# Substitutions in an antibody Fv modelled against ribosomal protein uS19

The target was small ribosomal subunit protein uS19 from the endosymbiont GvMRE of *Glomus versiforme*.

Target sequence: MTRSSWKLLNVDPELEKKCEEANRAGKVVILETRKRGSVISDKMVGHKFRIHNGKTFFTLEITNEHIGFHFGEFAPTRKVGKHGKAGTH

Starting Fv, numbered sequentially along each chain: VH: QVQLVQSEAEVKKPGSSVKVSCKASGGSSGFYVLSWVRQAPGQGLEWMGGIIDSYGTANYAQKFQGRVTITADKSTSTAYMELSSLRSEDTAVYYCARVTIRLRPSDKDYNDYWGQGTLVTVSS VL: DIQMTQSPSSLSASVGDRVTITCRASQSVYDSLNWYQQKPGKAPKLLIYAADNLESGVPSRFSGSGSGTDFTLTISSLQPEDFATYYCQQRLGLLWTFGQGTKVEIK

A model of the two together, with the target as the first chain:
């Protein structure tokens, strides 16, 4: 089967399950992940993620514009700190 | 404000490669995608690929996979697009563009900046 | 890659006309859809982002609507300076795609 949709590549099933449960409950959750290569899915929209880069956490509030990106793209490992945009909490 | 300045027009022979530069100046904030977009004479816009926040991995449209390489040099604030095995149909204006990605819904929206374009002519 | 199909490919209209351009995605892009205007010899200019948000400095006669797969750009009252080619662009994830463009000509 040929698949070209980003939605089926490397989504963390545990994170997506937690987001789906929260969505059914009408709740917003804050989740942590170290899986920098995993993909942000539409089920995760409206939730907050703390993404570990090996040293610290970066906070991302998921919106539609983040769907299809990898978590690690918002938690750089080699940051100069020029903007201080890490959102560390 | 961000300003993107691209390298000068080039004339290339079929089978050769071209490397177009895009230098950013001015302050910037947030995360961004630096994209390369081309436009053949009388044709539409074609997204070639992009690199996320100068230290990220480049991603390429399937049509250009294997022929295009996008890199960035953080120390000079310059990005590069290299297209190999040039053909006459690669004659186009090549643009770089920077698109900001918001971290929070409450963050102020970010601007979309474009370079002036670089004409690459491939003729035998 | 997600395919984007614009309709029509070109149109002619008079000053004051309401102009509508549509864009269809081959799969849902949610609201991750931009509209660009391009005049001859110039780089594209962002008009609408995230389907329906007007970019700063863009005249209010421009509006966007839609979500999922079907999107619309509307010019409520066409002006002479609106002669241009219009492109939609989907921005879902890391692989972006432009529509083929719609050329708008003033009668």
């Amino acid at each position: 089967m040929t698949r070209s949709s980003w939605k089926l590549l490397n989504v963390d099933p545990e994170l997506e399950k937690k987001c789906e449960e929260a969505n059914r409950a009408g709740k917003v959750v804050i989740l942590e992940t170290r899986k920098r290569g995993s993909v942000i899915s539409d089920k995760m929209v409206g939730h907050k993620f703390r993404i570990h880069n090996g040293k610290t956490f970066f906070t991302l509030e998921i919106t539609n514009e983040h769907i299809g990106f990898h978590f690690g793209e918002f938690a750089p490992t080699r940051k100069v700190g020029k903007h201080g945009k890490a959102g560390t909490h | 404000q961000v300003q993107l300045v691209q390298s000068e027009a080039e004339v290339k022979k079929p089978g050769s490669s071209v490397k177009v530069s895009c230098k950013a100046s001015g302050g910037s904030s947030g995360f961004y995608v630096l994209s390369w977009v081309r436009q053949a004479p009388g044709q539409g816009l074609e997204w070639m690929g992009g690199i996320i926040d100068s230290y990220g991995t480049a991603n390429y449209a399937q049509k250009f996979q294997g022929r295009v390489t996008i890199t960035a040099d953080k120390s000079t604030s310059t990005a590069y697009m290299e297209l190999s095995s040039l053909r006459s149909e690669d004659t186009a204006v090549y643009y770089c563009a920077r698109v900001t990605i918001r971290l929070r819904p409450s963050d102020k929206d970010y601007n979309d900046y474009w370079g002036q374009g670089t004409l690459v002519t491939v003729s035998s | 890659d997600i395919q984007m199909t614009q309709s029509p490919s070109s149109l002619s209209a008079s000053v004051g006309d309401r102009v509508t351009i549509t864009c269809r995605a081959s799969q849902s892009v949610y609201d991750s859809l931009n509209w660009y205007q391009q005049k001859p010899g110039k780089a594209p200019k962002l008009l609408i982002y995230a389907a329906d948000n007007l970019e700063s400095g863009v005249p209010s006669r421009f509006s966007g609507s839609g979500s999922g797969t079907d999107f619309t750009l509307t010019i409520s009252s066409l002006q002479p300076e609106d002669f241009a080619t219009y492109y939609c662009q989907q921005r879902l994830g890391l692989l972006w795609t432009f529509g083929q463009g719609t050329k708008v000509e003033i009668k």

All structures and changes in binding were predictions, not measurements.

## Heavy-chain Y55E/R102I

Y55E/R102I was, by the model, far less likely to bind than the starting design, which remained the running best. Heavy-chain Arg102, in CDR-H3, had formed a salt bridge with target Glu65 and backbone hydrogen bonds to Glu65 and His66. Heavy-chain Tyr55, in CDR-H2, had only grazed target Glu73. The variant could not be placed reliably, but losing the salt bridge and putting an acid near Glu73 were both plausible costs.

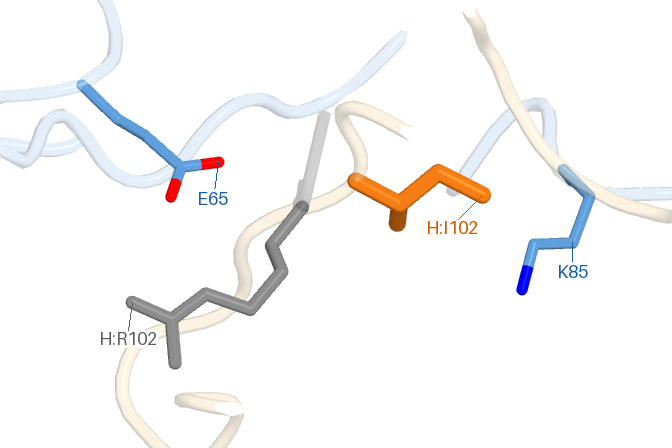
Heavy-chain R102I laid onto the earlier pose near target Glu65 and Lys85, with the old side chain gray, the new one orange and target residues blue. Dashes in these pictures mark polar contacts in a single prediction; the text counts only contacts that most of the models share.

## Heavy-chain S28T

S28T left the predicted likelihood of binding about the same and was not kept. Neither serine nor threonine at this CDR-H1 position made lasting contact with the target, so the added methyl group apparently had little to act on.

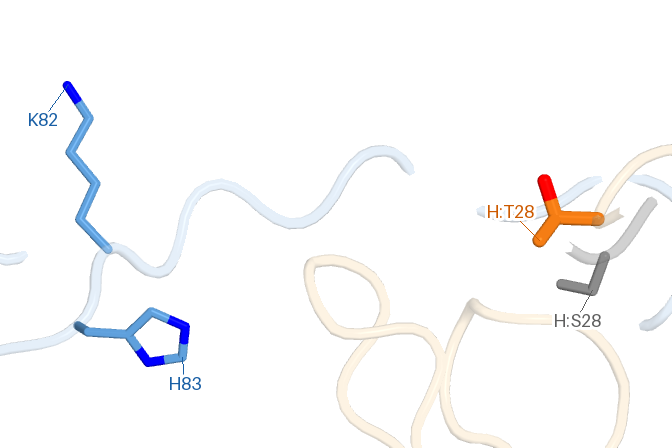
Heavy-chain S28T with target Lys82 and His83.

## Heavy-chain I52S

With I52S, the model found binding about as likely as before, and the running best stood. Heavy-chain Ile52, in CDR-H2, had rested against target Phe69 and Glu73, whereas serine hydrogen-bonded to Glu73. The pose shifted, and heavy-chain Arg102 lost its backbone hydrogen bond to target Glu65. The gain and losses seemed to cancel.

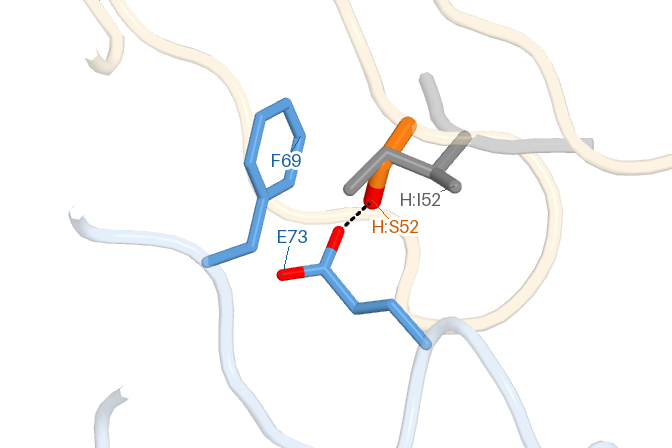
Heavy-chain I52S with target Phe69 and Glu73.

## Heavy-chain R102K/light-chain L92R

The model rated R102K/L92R less likely to bind, and it was discarded. No dependable pose emerged. Lysine preserved the charge that heavy-chain Arg102 had offered target Glu65, though with different reach and hydrogen-bonding geometry. Light-chain Leu92, in CDR-L3, had lain against target Trp6 and Ile67, a hydrophobic surface that arginine might suit poorly. Either substitution could have been responsible.

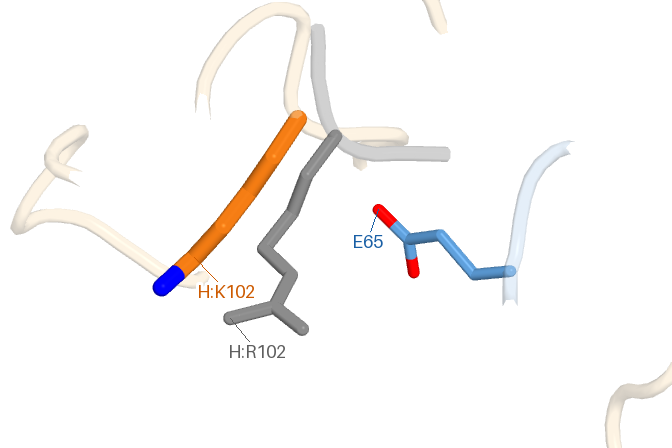
Heavy-chain R102K with target Glu65.

## Heavy-chain R102I/light-chain D31F

Combining R102I with D31F made binding far less likely in the model, and neither was retained. Light-chain Asp31, in CDR-L1, had touched and hydrogen-bonded to target Asn64. Phenylalanine could not make that side-chain bond, nor could heavy-chain Ile102 form a salt bridge with target Glu65. Both losses may have mattered, although the pose was too uncertain to show this.

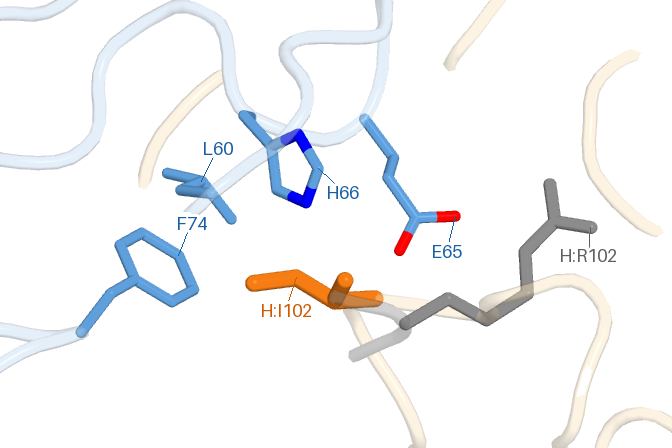
Heavy-chain R102I laid onto the earlier pose, with target Leu60, Glu65, His66 and Phe74.

## Light-chain L94V

L94V was predicted to be neither more nor less likely to bind, and was set aside. The pose moved, but valine met target Phe69 as leucine had. This CDR-L3 contact thus appeared to tolerate a shorter hydrophobic side chain.

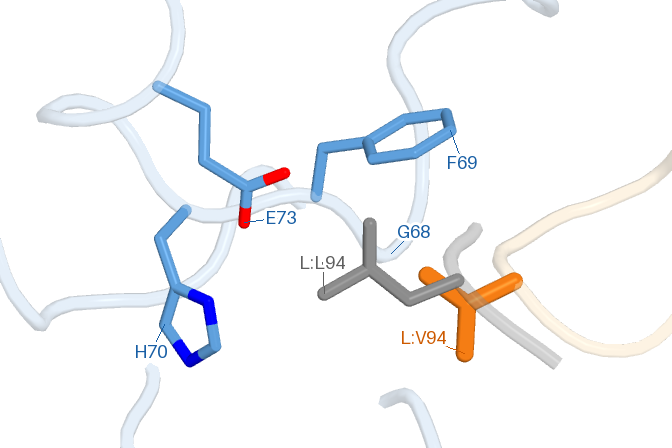
Light-chain L94V with target Gly68, Phe69, His70 and Glu73.

## Heavy-chain R102P/light-chain L94I

R102P/L94I came out of the model far less likely to bind and was dropped. Its placement on the target was unresolved. Proline removed both the charge and the backbone NH of heavy-chain Arg102, which had engaged target Glu65 and His66, and could have distorted the loop. Light-chain Ile94 was the milder suspect, since valine had been tolerated against target Phe69, but neither substitution was tested alone.

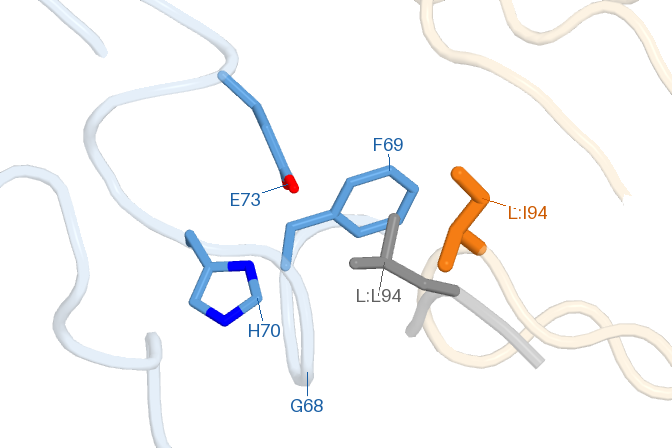
Light-chain L94I laid onto the earlier pose, with target Gly68, Phe69, His70 and Glu73.

## Heavy-chain I52S/T100Y/light-chain S32N

The model judged I52S/T100Y/S32N far more likely to bind, and it became the running best. Heavy-chain Ser52 again exchanged packing against target Phe69 and Glu73 for a hydrogen bond to Glu73. In CDR-H3, heavy-chain Tyr100 brushed target Glu65, where threonine had made no steady contact. In CDR-L1, light-chain Ser32 had only skimmed target Asn64 and Glu65, whereas the longer asparagine lay against Asn64 and hydrogen-bonded to its backbone.

The pose also shifted. Heavy-chain Phe31 gained contact with target Phe69 and lost it with Pro76, while heavy-chain Ile101 reached target Glu65. Heavy-chain Leu103 lost its main-chain hydrogen bond with target Glu61, and heavy-chain Arg104 stopped resting against that residue. Because I52S alone had been neutral, the gain probably required one or both of the other substitutions, but their shares could not be separated.

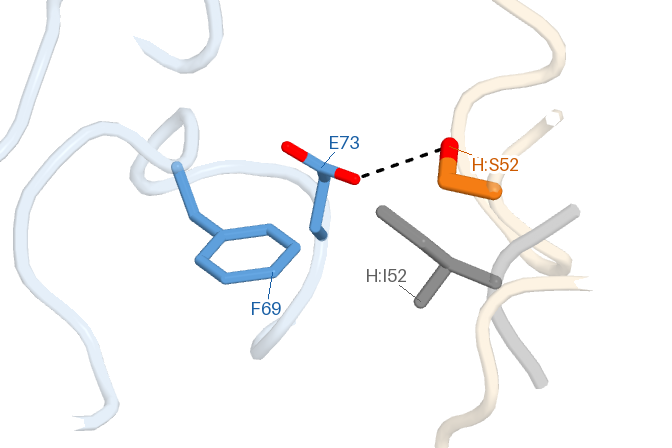
Heavy-chain I52S with target Phe69 and Glu73.

## Heavy-chain S29T/R102I/light-chain Y30N

Against the new running best, S29T/R102I/Y30N was far less likely to bind by the model, and it went no further. Heavy-chain Ser29, in CDR-H1, had made only glancing contact with target Lys82, Lys85 and Ala86. Light-chain Tyr30, in CDR-L1, had hydrogen-bonded to target Asp42 and lain across Asp42, Asn64 and Ile67, a span that asparagine was probably too small to cover. The salt bridge from heavy-chain Arg102 to target Glu65 was also removed. No reliable complex was obtained to distinguish these effects.

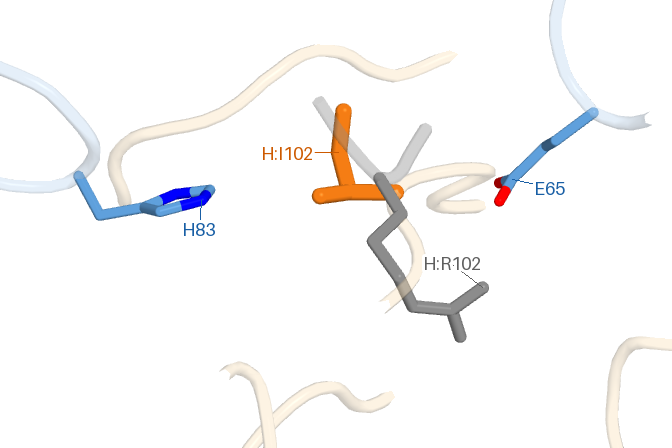
Heavy-chain R102I laid onto the earlier pose, with target Glu65 and His83.

## Light-chain L95P

L95P made the modelled design far less likely to bind, so leucine was retained. Light-chain Leu95 had no persistent target contact, yet the variant lacked a credible pose. Direct contacts did not explain this. Proline may have reshaped CDR-L3, where light-chain Gly93 shared a main-chain hydrogen bond with target Ile67 in the starting design and Leu92 and Leu94 supplied hydrophobic contacts.

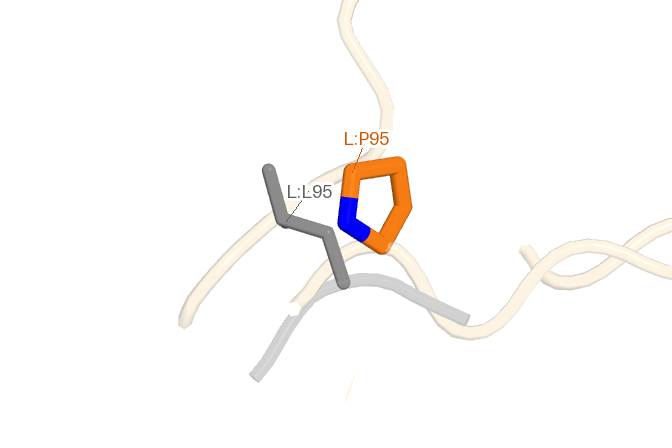
Light-chain L95P laid onto the earlier pose, with no target residue near enough to be drawn.

## Heavy-chain S29R

The predicted chance of binding was essentially unchanged by S29R, which was not adopted. Serine's faint contacts with target Lys82, Lys85 and Ala86 disappeared, and arginine found no stable partner. Elsewhere, heavy-chain Ser54 met target Pro76 and heavy-chain Arg102 settled against target Glu65, while light-chain Tyr30 lost contact with target Asn64. Heavy-chain position 29 appeared to be peripheral.

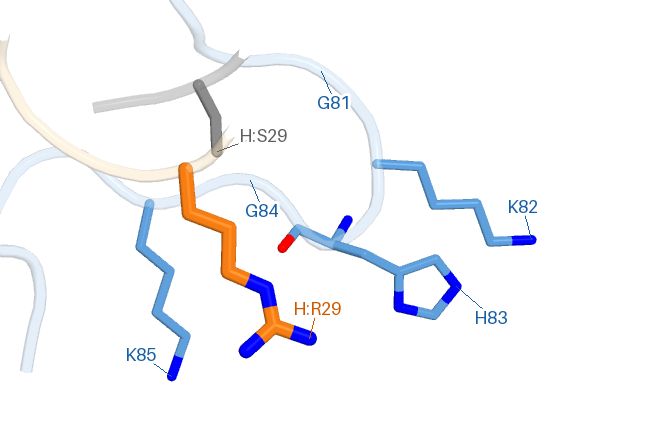
Heavy-chain S29R with target Gly81, Lys82, His83, Gly84 and Lys85.

## Heavy-chain Y55M

Y55M was more likely to bind, according to the model, and took over as the running best. Heavy-chain Tyr55 had by then lain against target His70 and Glu73. Methionine kept those contacts and added Gly72, whose backbone also gained a hydrogen bond from heavy-chain Ser54. Heavy-chain Arg102 gained packing against target Glu65, and light-chain Tyr30 lost it against target Asn64, but both changes had also accompanied the neutral S29R. The benefit therefore more plausibly came from a flexible, uncharged side chain fitting closely around target Gly72.

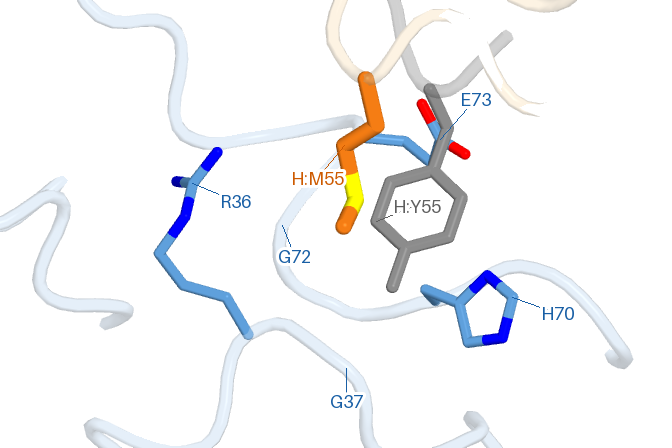
Heavy-chain Y55M with target Arg36, Gly37, His70, Gly72 and Glu73.

## Heavy-chain T57Y/R102Q/D109G

For T57Y/R102Q/D109G, the model indicated that binding was far less likely, and the running best was kept. Heavy-chain Thr57, in CDR-H2, had scarcely reached target Glu73, and heavy-chain Asp109, in CDR-H3, had no regular target contact. Glutamine at heavy-chain position 102 was polar but lacked the charge to pair with target Glu65. With the pose undetermined, crowding by tyrosine or loosening of the loop by glycine also remained possible.

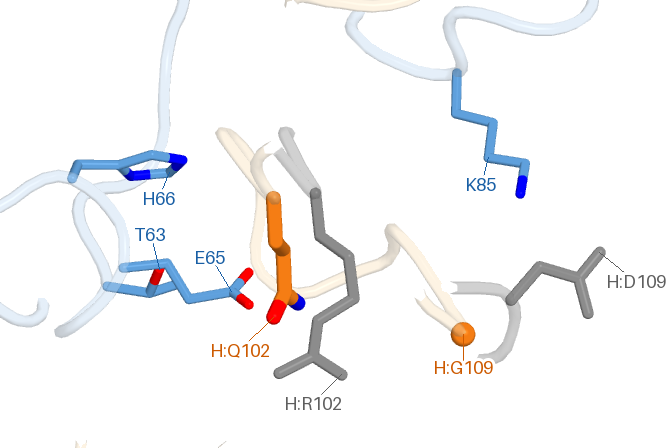
Heavy-chain R102Q/D109G laid onto the earlier pose, with target Thr63, Glu65, His66 and Lys85.

## Heavy-chain D107Q

D107Q was about as likely to bind as the running best in the model, and was not carried forward. Neither residue at this CDR-H3 position engaged the target consistently, which probably explained why removing the charge mattered little.

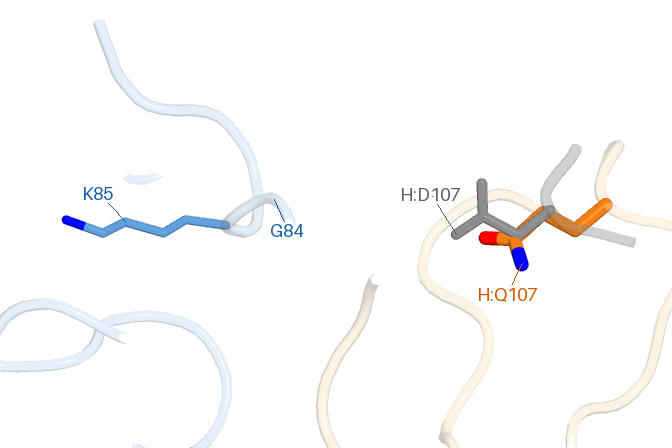
Heavy-chain D107Q with target Gly84 and Lys85.

## Heavy-chain S28T/F31I

With S28T/F31I, predicted binding became more likely, and both substitutions were kept. Heavy-chain position 28 remained clear of the target. Heavy-chain Phe31, in CDR-H1, had touched target Phe69, Glu73 and Phe74, while isoleucine touched only Phe74. Hydrogen bonds were lost from heavy-chain Ser54 to the backbone of target Gly72 and from the heavy-chain Arg102 backbone to target Glu65, so the contacts did not explain the improvement. The earlier neutrality of S28T pointed to F31I, although that substitution was never tested alone.

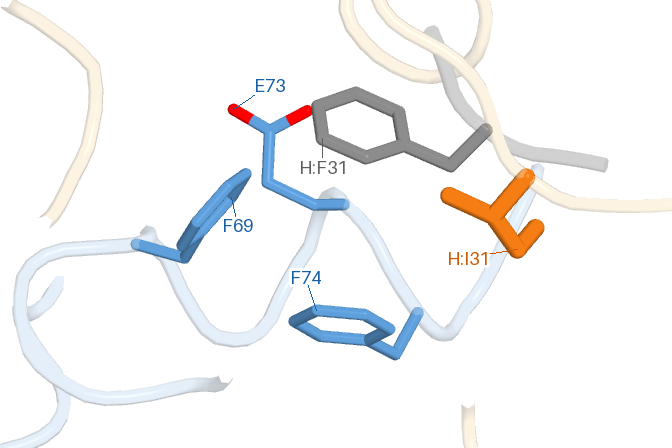
Heavy-chain F31I with target Phe69, Glu73 and Phe74.

## The resulting design

The best design overall carried heavy-chain S28T/F31I/I52S/Y55M/T100Y and light-chain S32N. By the model, it was far more likely to bind than the starting Fv, and its interface was predicted with confidence.

Final sequence: VH: QVQLVQSEAEVKKPGSSVKVSCKASGGTSGIYVLSWVRQAPGQGLEWMGGISDSMGTANYAQKFQGRVTITADKSTSTAYMELSSLRSEDTAVYYCARVYIRLRPSDKDYNDYWGQGTLVTVSS VL: DIQMTQSPSSLSASVGDRVTITCRASQSVYDNLNWYQQKPGKAPKLLIYAADNLESGVPSRFSGSGSGTDFTLTISSLQPEDFATYYCQQRLGLLWTFGQGTKVEIK

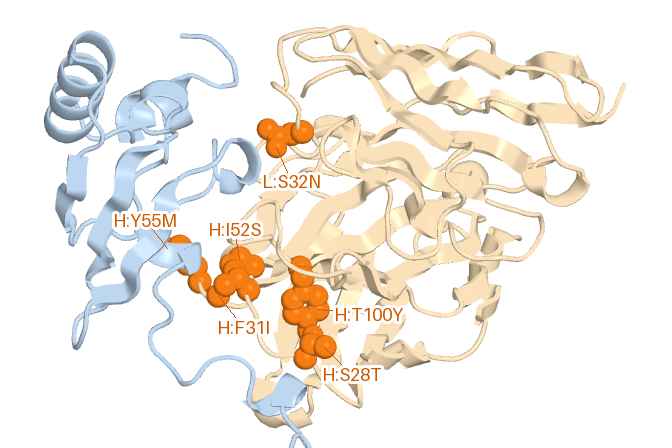
The final complex, with the target pale blue, the binder pale orange and side chains that differ from the start shown as orange spheres.

## What the predictions favored

The predictions favored aliphatic side chains against the target's aromatic residues. Heavy-chain Ile31, Ile101 and Leu103 covered target Phe74, while heavy-chain Ile101 and light-chain Leu94 met target Phe69. Nearby, flexible heavy-chain Met55 suited target His70, Gly72 and Glu73, and the small, polar heavy-chain Ser52 and Ser54 hydrogen-bonded to Glu73.

The light chain supplied hydrogen-bonding partners, with Tyr30 bonding to target Asp42, and Asp31 and Asn32 to target Asn64. Target Ile67 was held by light-chain Tyr30 and Leu92 and by the backbone of Gly93.

Arginine appeared to be preferred at heavy-chain position 102, beside target Glu65 and His66. Every variant replacing it was predicted to be less likely to bind, with the smallest loss in the one carrying lysine. However, all contained other substitutions, and the final model showed packing and a backbone hydrogen bond there without a clear salt bridge, so charge may not have been the whole reason.

The predictions argued against replacing that arginine and, more directly, against proline at light-chain position 95. Single substitutions at the peripheral heavy-chain positions 28, 29 and 107 offered no predicted gain.